The target was a GRAM domain-containing protein.

Target sequence: MGEPSYSTNPEFDSGPWATISSGMKVLAKRGRLVVADGHLGLFRENGDLINSAPLASVELKKGFTYSLSSIPQLSVGGTKYKVMVSYEHSIEHGLGDQQAKEIQYEENDKLSEVIRRHGGKA

Starting minibinder: QPLTEKQKAELTKKMIKVMIRAKEEGFTEKQFEEEKRKIALEVVGDPDNKPAGFFLFYVTFLMIDLVN

In silico complex, binder last:
Amino acid sequence: MGEPSYSTNPEFDSGPWATISSGMKVLAKRGRLVVADGHLGLFRENGDLINSAPLASVELKKGFTYSLSSIPQLSVGGTKYKVMVSYEHSIEHGLGDQQAKEIQYEENDKLSEVIRRHGGKA
Amino acid sequence: QPLTEKQKAELTKKMIKVMIRAKEEGFTEKQFEEEKRKIALEVVGDPDNKPAGFFLFYVTFLMIDLVN
């Protein structure tokens, strides 16, 4: 099975390092979050679509614990997800917890800006 | 060294209590990280134990909805 096809010019792409959950259920440990063609998509490790929505309807909410955790909530297509866009990548490549969180804050800021630029809430 | 199941259970229990206190008392990031270090010291004997630190973050990820 070949690699799933994503847009060739995404405005944001986590790569295969996004951990995605809804409630207590882990939907993907190394899935993918992609912003392209005015849409945000969440994908499993095998490329199957978890959900997608136009960016204007997406909300990234940082919640009370964000300053402690670096983990935002993401509303896509009416479903709430918790997403870690880069922590797995950082740990896999030898970084410590604090470095991983700092990078994740930066990636979340980039994602927030893209969402806001397209009329979403972040 | 891998964490034992008993250590995981204790880390989980203590971390949930810290998360509840963090919400109730309004912990700064520094306070939150210090409480995680205390838990690691209590449970595995080393406040800078990497497996414990990563496990405590995983507990945070799974349980964050309980305190947000």
């Amino acid at each position: 099975m070949g690699e799933p096809s994503y847009s060739t010019n995404p405005e944001f792409d986590s790569g295969p390092w996004a951990t995605i959950s809804s409630g207590m259920k882990v939907l993907a440990k190394r899935g993918r979050l992609v912003v392209a063609d005015g849409h945000l998509g969440l994908f499993r490790e095998n490329g199957d679509l978890i959900n997608s929505a136009p960016l204007a309807s997406v909300e990234l909410k940082k919640g009370f614990t964000y300053s402690l955790s670096s983990i935002p909530q993401l509303s896509v297509g009416g479903t709430k997800y918790k997403v870690m866009v880069s922590y797995e990548h950082s740990i896999e490549h030898g970084l410590g917890d604090q470095q991983a969180k700092e990078i994740q804050y930066e990636e979340n800021d980039k994602l927030s800006e893209v969402i806001r630029r397209h009329g979403g809430k972040a | 060294q891998p964490l034992t199941e008993k250590q995981k259970a204790e880390l989980t229990k203590k971390m949930i209590k810290v998360m509840i206190r963090a919400k109730e008392e309004g912990f700064t990031e520094k306070q939150f990280e210090e409480e995680k270090r205390k838990i690691a010291l209590e449970v595995v004997g080393d406040p800078d134990n990497k497996p414990a630190g990563f496990f405590l973050f995983y507990v945070t990820f799974l349980m964050i909805d309980l305190v947000n």

All structures and binding effects described here were computed by a predictive model, and none was measured in a laboratory.

## Mutant 1: F61E

F61, in the binder's third helix, lay against target T19, S21, I71, K82 and M84. Glutamate here was predicted to weaken binding severely. The mutant could not be placed reliably, probably because a charge suited this largely nonpolar patch poorly.

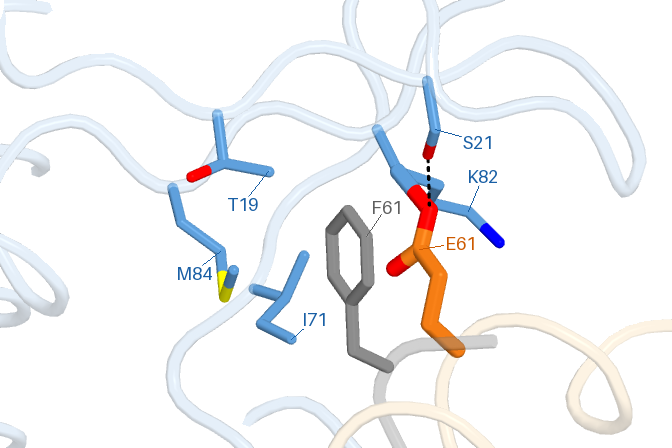
F61E near target T19, S21, I71, K82 and M84, with the old side chain gray, the new one orange and target residues blue. The close-ups each come from a single predicted structure, whose polar contacts are dashed; some don't hold up in repeat predictions, and the text doesn't count them.

## Mutant 2: L62W

The neighboring binder residue, L62, made only a backbone hydrogen bond to target K82. With tryptophan, the modelled interface improved, and the mutant became the incumbent. W62 rested on target M24, while binder F54 gained contact with target G96, and binder Y58 with target M84 and Y87. The broader packing likely helped.

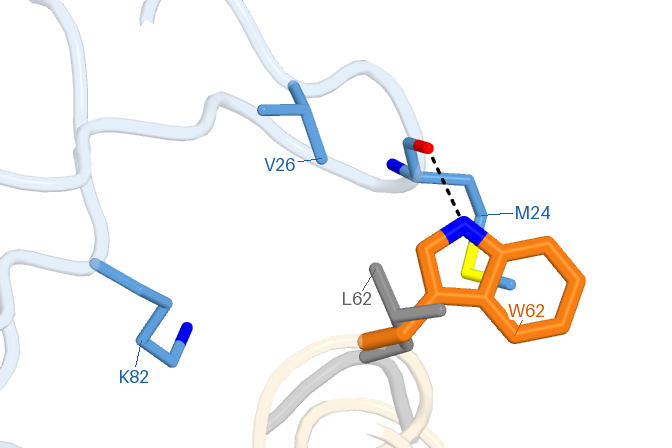
L62W beside target M24, V26 and K82.

## Mutant 3: K23H

K23, in the binder's first helix, only grazed target F64. Histidine sharply reduced predicted binding. No dependable complex emerged, which so faint a contact did not explain.

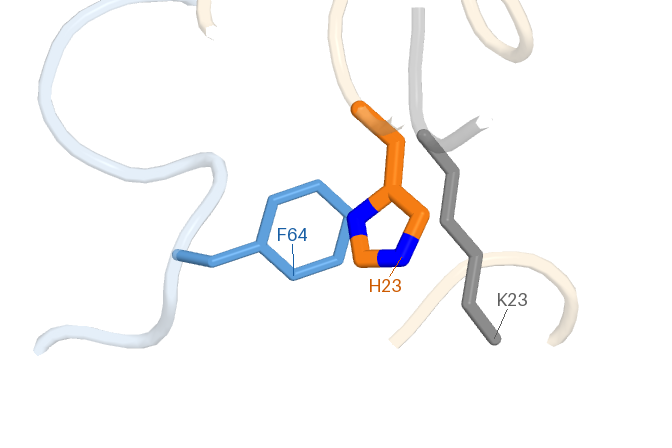
K23H beside target F64.

## Mutant 4: F57W

Binder F57, in the third helix, touched target I71, M84, Y87 and K101. The tryptophan mutant was predicted to bind more tightly and was carried forward. W57 hydrogen-bonded to the backbone of target S69 and lay against Y87, A100, K101 and Q104. Its larger ring, which carries a hydrogen-bond donor, probably suited this partly polar site. Among other shifts, binder K50 gained a hydrogen bond to the backbone of target G94.

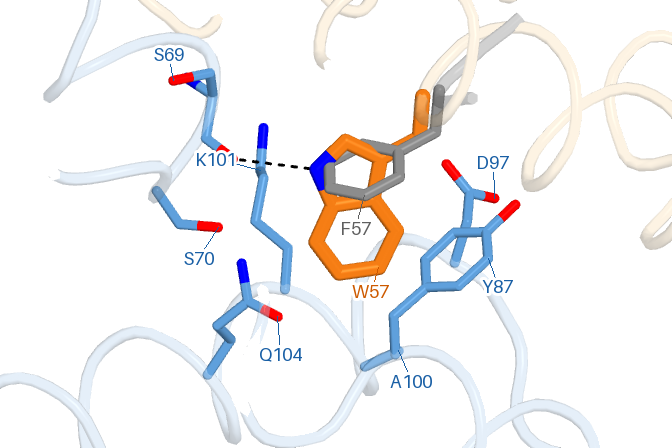
F57W among target S69, Y87, A100, K101 and Q104.

## Mutant 5: K50D

Besides that bond to target G94, K50 at the start of the binder's third helix leaned on target L95 and G96. Aspartate was far inferior by the score. The model found no convincing arrangement, perhaps because a short acidic side chain could neither reach this loop nor donate a hydrogen bond.

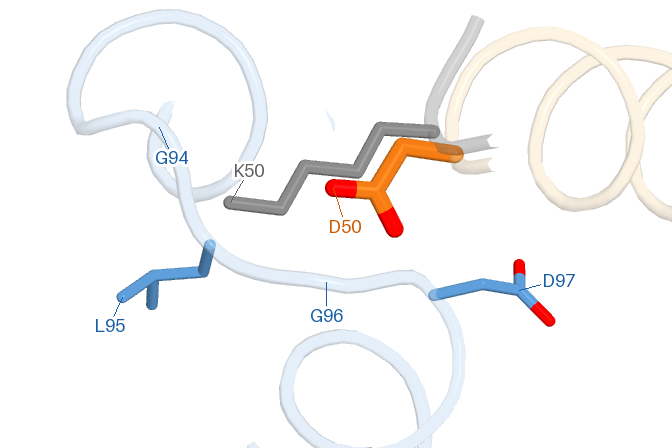
K50D beside target G94, L95, G96 and D97.

## Mutant 6: Y58R

Y58, in the binder's third helix, rested on target Y87. Arginine left predicted binding essentially unchanged, so the incumbent stayed. R58 merely brushed target K29, M84, Y87 and E88, suggesting that the ring was dispensable in this design.

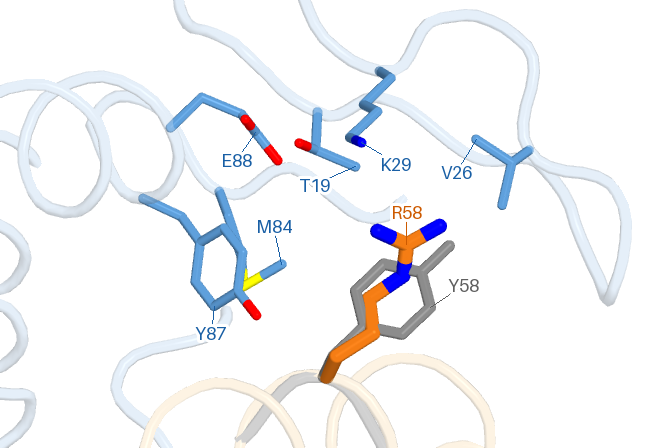
Y58R near target K29, M84, Y87 and E88.

## Mutant 7: F54N

Binder F54, also in the third helix, nestled among target Y87, S90, I91, L95, G96, D97 and A100. Its replacement by asparagine was predicted to weaken binding greatly. The binder no longer docked convincingly, likely because a small polar group could not fill this pocket.

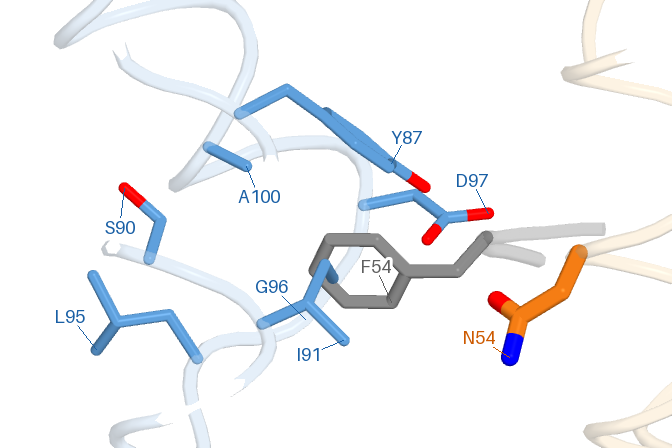
F54N among target Y87, S90, I91, L95, G96, D97 and A100.

## Mutant 8: K50I

Isoleucine replaced binder K50, which lay along the target loop from G94 to G96. Predicted binding fell steeply. As with aspartate, no reliable placement remained, suggesting that lysine's reach and charged amine mattered more than nonpolar bulk.

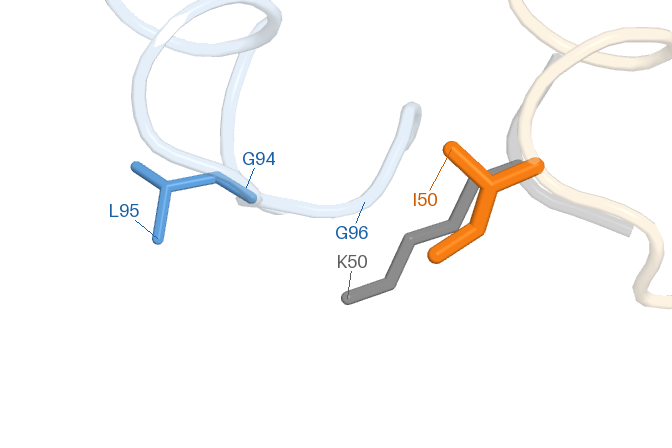
K50I beside target G94, L95 and G96.

## Mutant 9: E29L

E29, in the binder's second helix, formed a salt bridge with target K101 but sat near the similarly charged target E102. Leucine was about level by the score and was not kept. L29 touched target L68, and this packing, with less repulsion, may have offset the lost bridge.

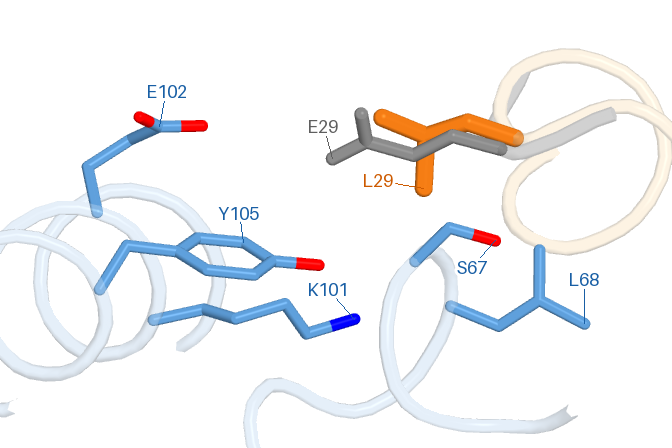
E29L near target L68, K101 and E102.

## Mutant 10: F61W

In the incumbent, binder F61 covered target T19, S21, I71, K82, V83 and M84. With tryptophan, the modelled interface deteriorated badly. W61 kept most of these partners, exchanging target V83 for V26. The bigger ring may have fitted poorly, though the contacts alone did not account for so large a loss.

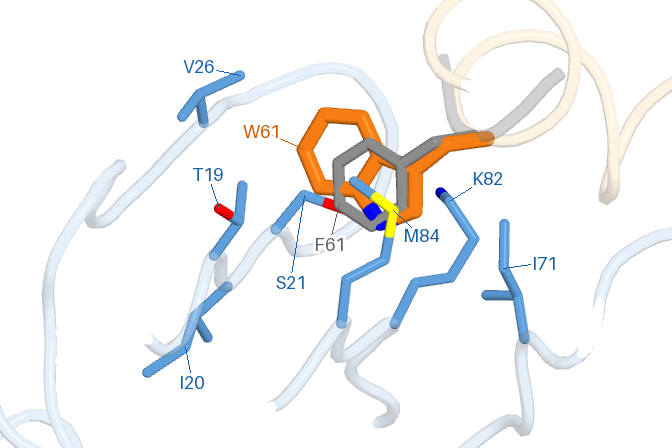
F61W against target T19, S21, V26, I71, K82 and M84.

## Mutant 11: F54L

Leucine replaced binder F54 in the pocket lined by target Y87, I91 and their neighbors. The mutant was predicted to bind more weakly. L54 held much of the pocket but missed target L95 and A100, and some distant contacts lapsed. The loss was milder than with asparagine, suggesting that both nonpolar character and size counted.

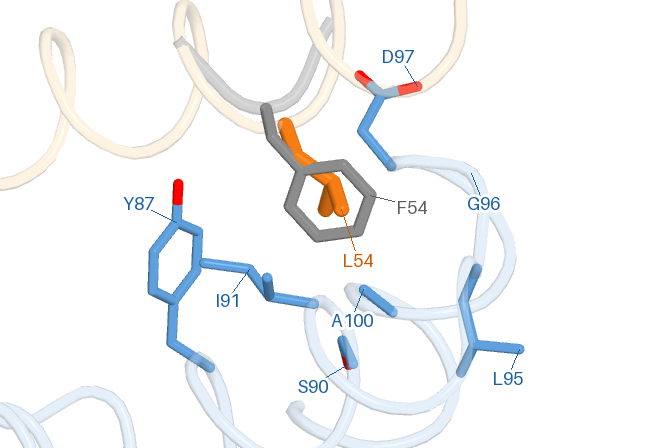
F54L among target Y87, I91, L95 and A100.

## Mutant 12: N49S/W62L

N49, in a binder loop, had no lasting target contact, while binder W62 lay on target M24. The pair, which restored the original leucine, was superior by the score and became the incumbent. S49 also lacked a steady partner, L62 regained its backbone hydrogen bond to target K82, and binder M63 took up target M24. Neither replacement could be credited alone, especially as tryptophan at 62 had helped earlier.

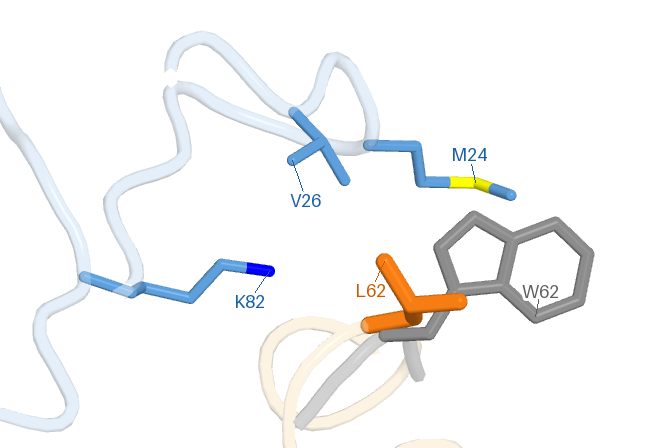
W62L beside target M24, V26 and K82.

## Mutant 13: Y58R

Arginine again replaced binder Y58, which still touched target Y87. This time predicted binding was greatly reduced. R58 sat near the positive charge of target K29, and the binder's C-terminal end lost several contacts. Repulsion may have contributed, and the contrast with mutant 6 suggested that the effect depended on the surrounding sequence.

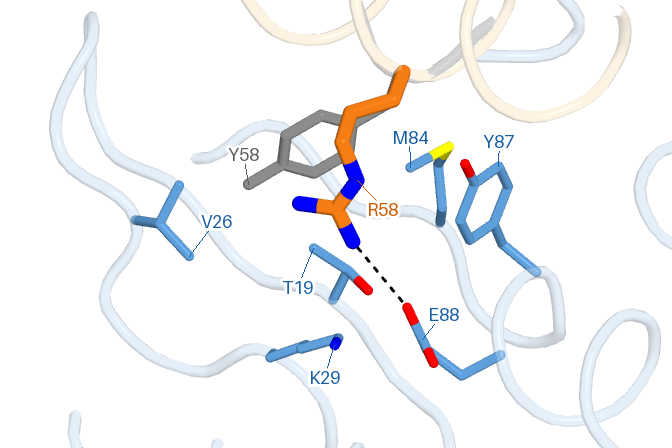
Y58R near target K29, M84, Y87 and E88.

## Mutant 14: F54D/W57E

Binder F54 filled the pocket by target I91, and binder W57 spanned target S69, Y87 and K101. The doubly acidic mutant was far inferior by the score. No credible complex formed. Losing both rings and adding negative charge near target D97 were plausible causes, but the two replacements could not be separated.

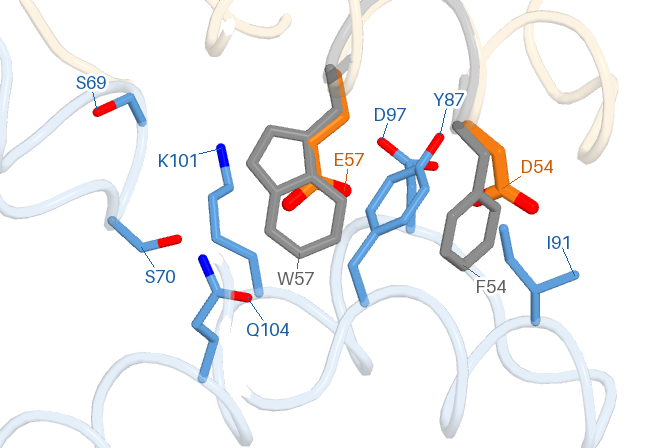
F54D/W57E laid onto the earlier design's pose, near target S69, Y87, I91, D97 and K101.

## Mutant 15: F61Y/N68H

Binder F61 sat on the target strands around T19 and K82, while the binder's terminal N68 hydrogen-bonded to target F64 and T65. Predicted binding was about the same, and the incumbent stood. Y61 added hydrogen bonds to target T19 and S21, whereas H68 kept only packing against target T65. Gains and losses may have cancelled.

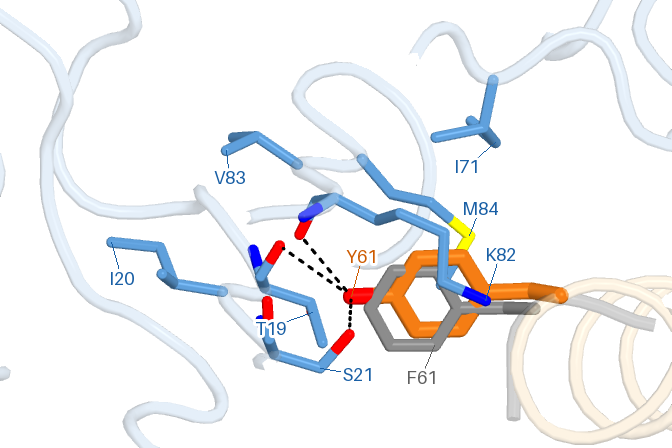
F61Y against target T19, S21, I71, K82 and M84.

## Mutant 16: S49D

The binder's loop residue S49 had no consistent partner on the target. Aspartate made no appreciable difference to predicted binding and was not adopted. D49 was likewise unengaged, which probably explained the tolerance.

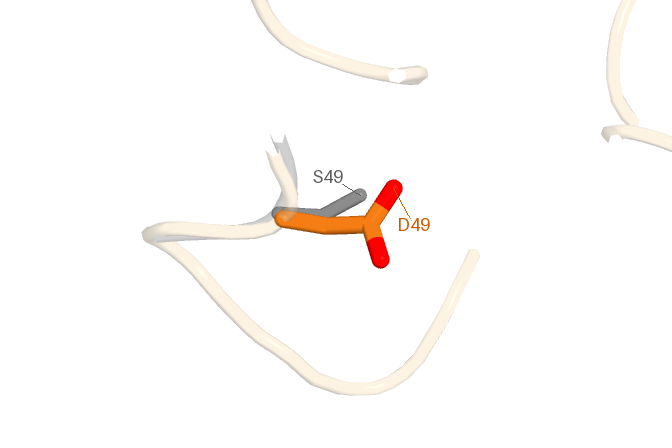
S49D, with no target residue close enough to draw.

## Mutant 17: W57R/T60I

Binder W57 bonded to the backbone of target S69 and touched M84, Y87, A100, K101 and Q104. One helical turn away, binder T60 skimmed target S69 and I71. Together, the replacements were predicted to weaken binding. R57 kept the S69 bond and added a hydrogen bond to target S70 and a salt bridge to D97, but lost A100 and Q104, while I60 remained marginal. The polar links may not have repaid the lost packing, although neither replacement was tested alone.

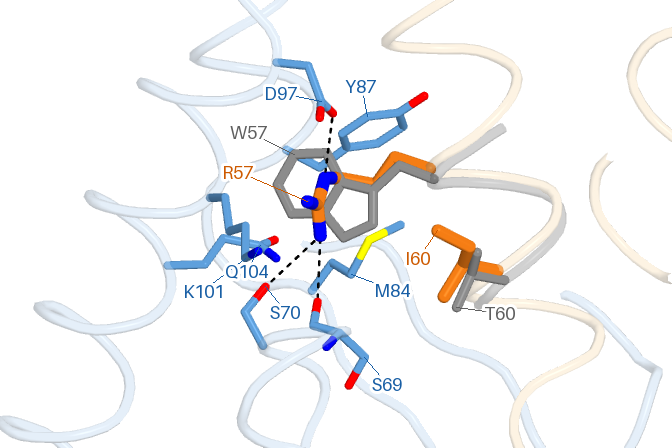
W57R/T60I near target S69, S70, M84, Y87, D97 and K101.

## The final design

Mutant 12 was the best overall. It differed from the start only by N49S/F57W and was predicted to bind far more tightly.

Final sequence: QPLTEKQKAELTKKMIKVMIRAKEEGFTEKQFEEEKRKIALEVVGDPDSKPAGFFLWYVTFLMIDLVN

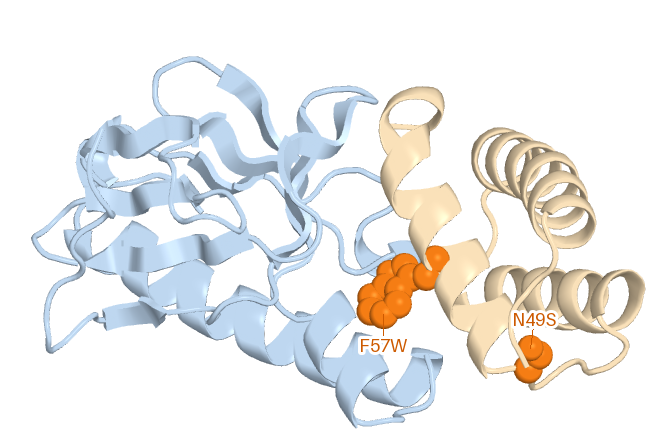
The final complex, with the target pale blue, the binder pale orange and the side chains changed by N49S/F57W as orange spheres.

The predictions favored a binder whose third helix presented three aromatic side chains: phenylalanine at 54 in the pocket by target Y87 and I91, tryptophan at 57 reaching the backbone of target S69, and phenylalanine at 61 on the target strands. Tyrosine at 61 was tolerated alongside N68H. They also favored lysine at 50 against the target's G94 loop, and keeping binder K23 and Y58. In the final model, binder E33, K36 and D65 supplied salt bridges and N68 supplied hydrogen bonds, while positions 29 and 49 had shown room for change.

The replacements to avoid, by these predictions, were smaller or polar residues at 54, glutamate or tryptophan at 61, aspartate or isoleucine at 50, histidine at 23 and arginine at 58. Charged residues at 57 also looked unfavorable, though they were tried only in pairs.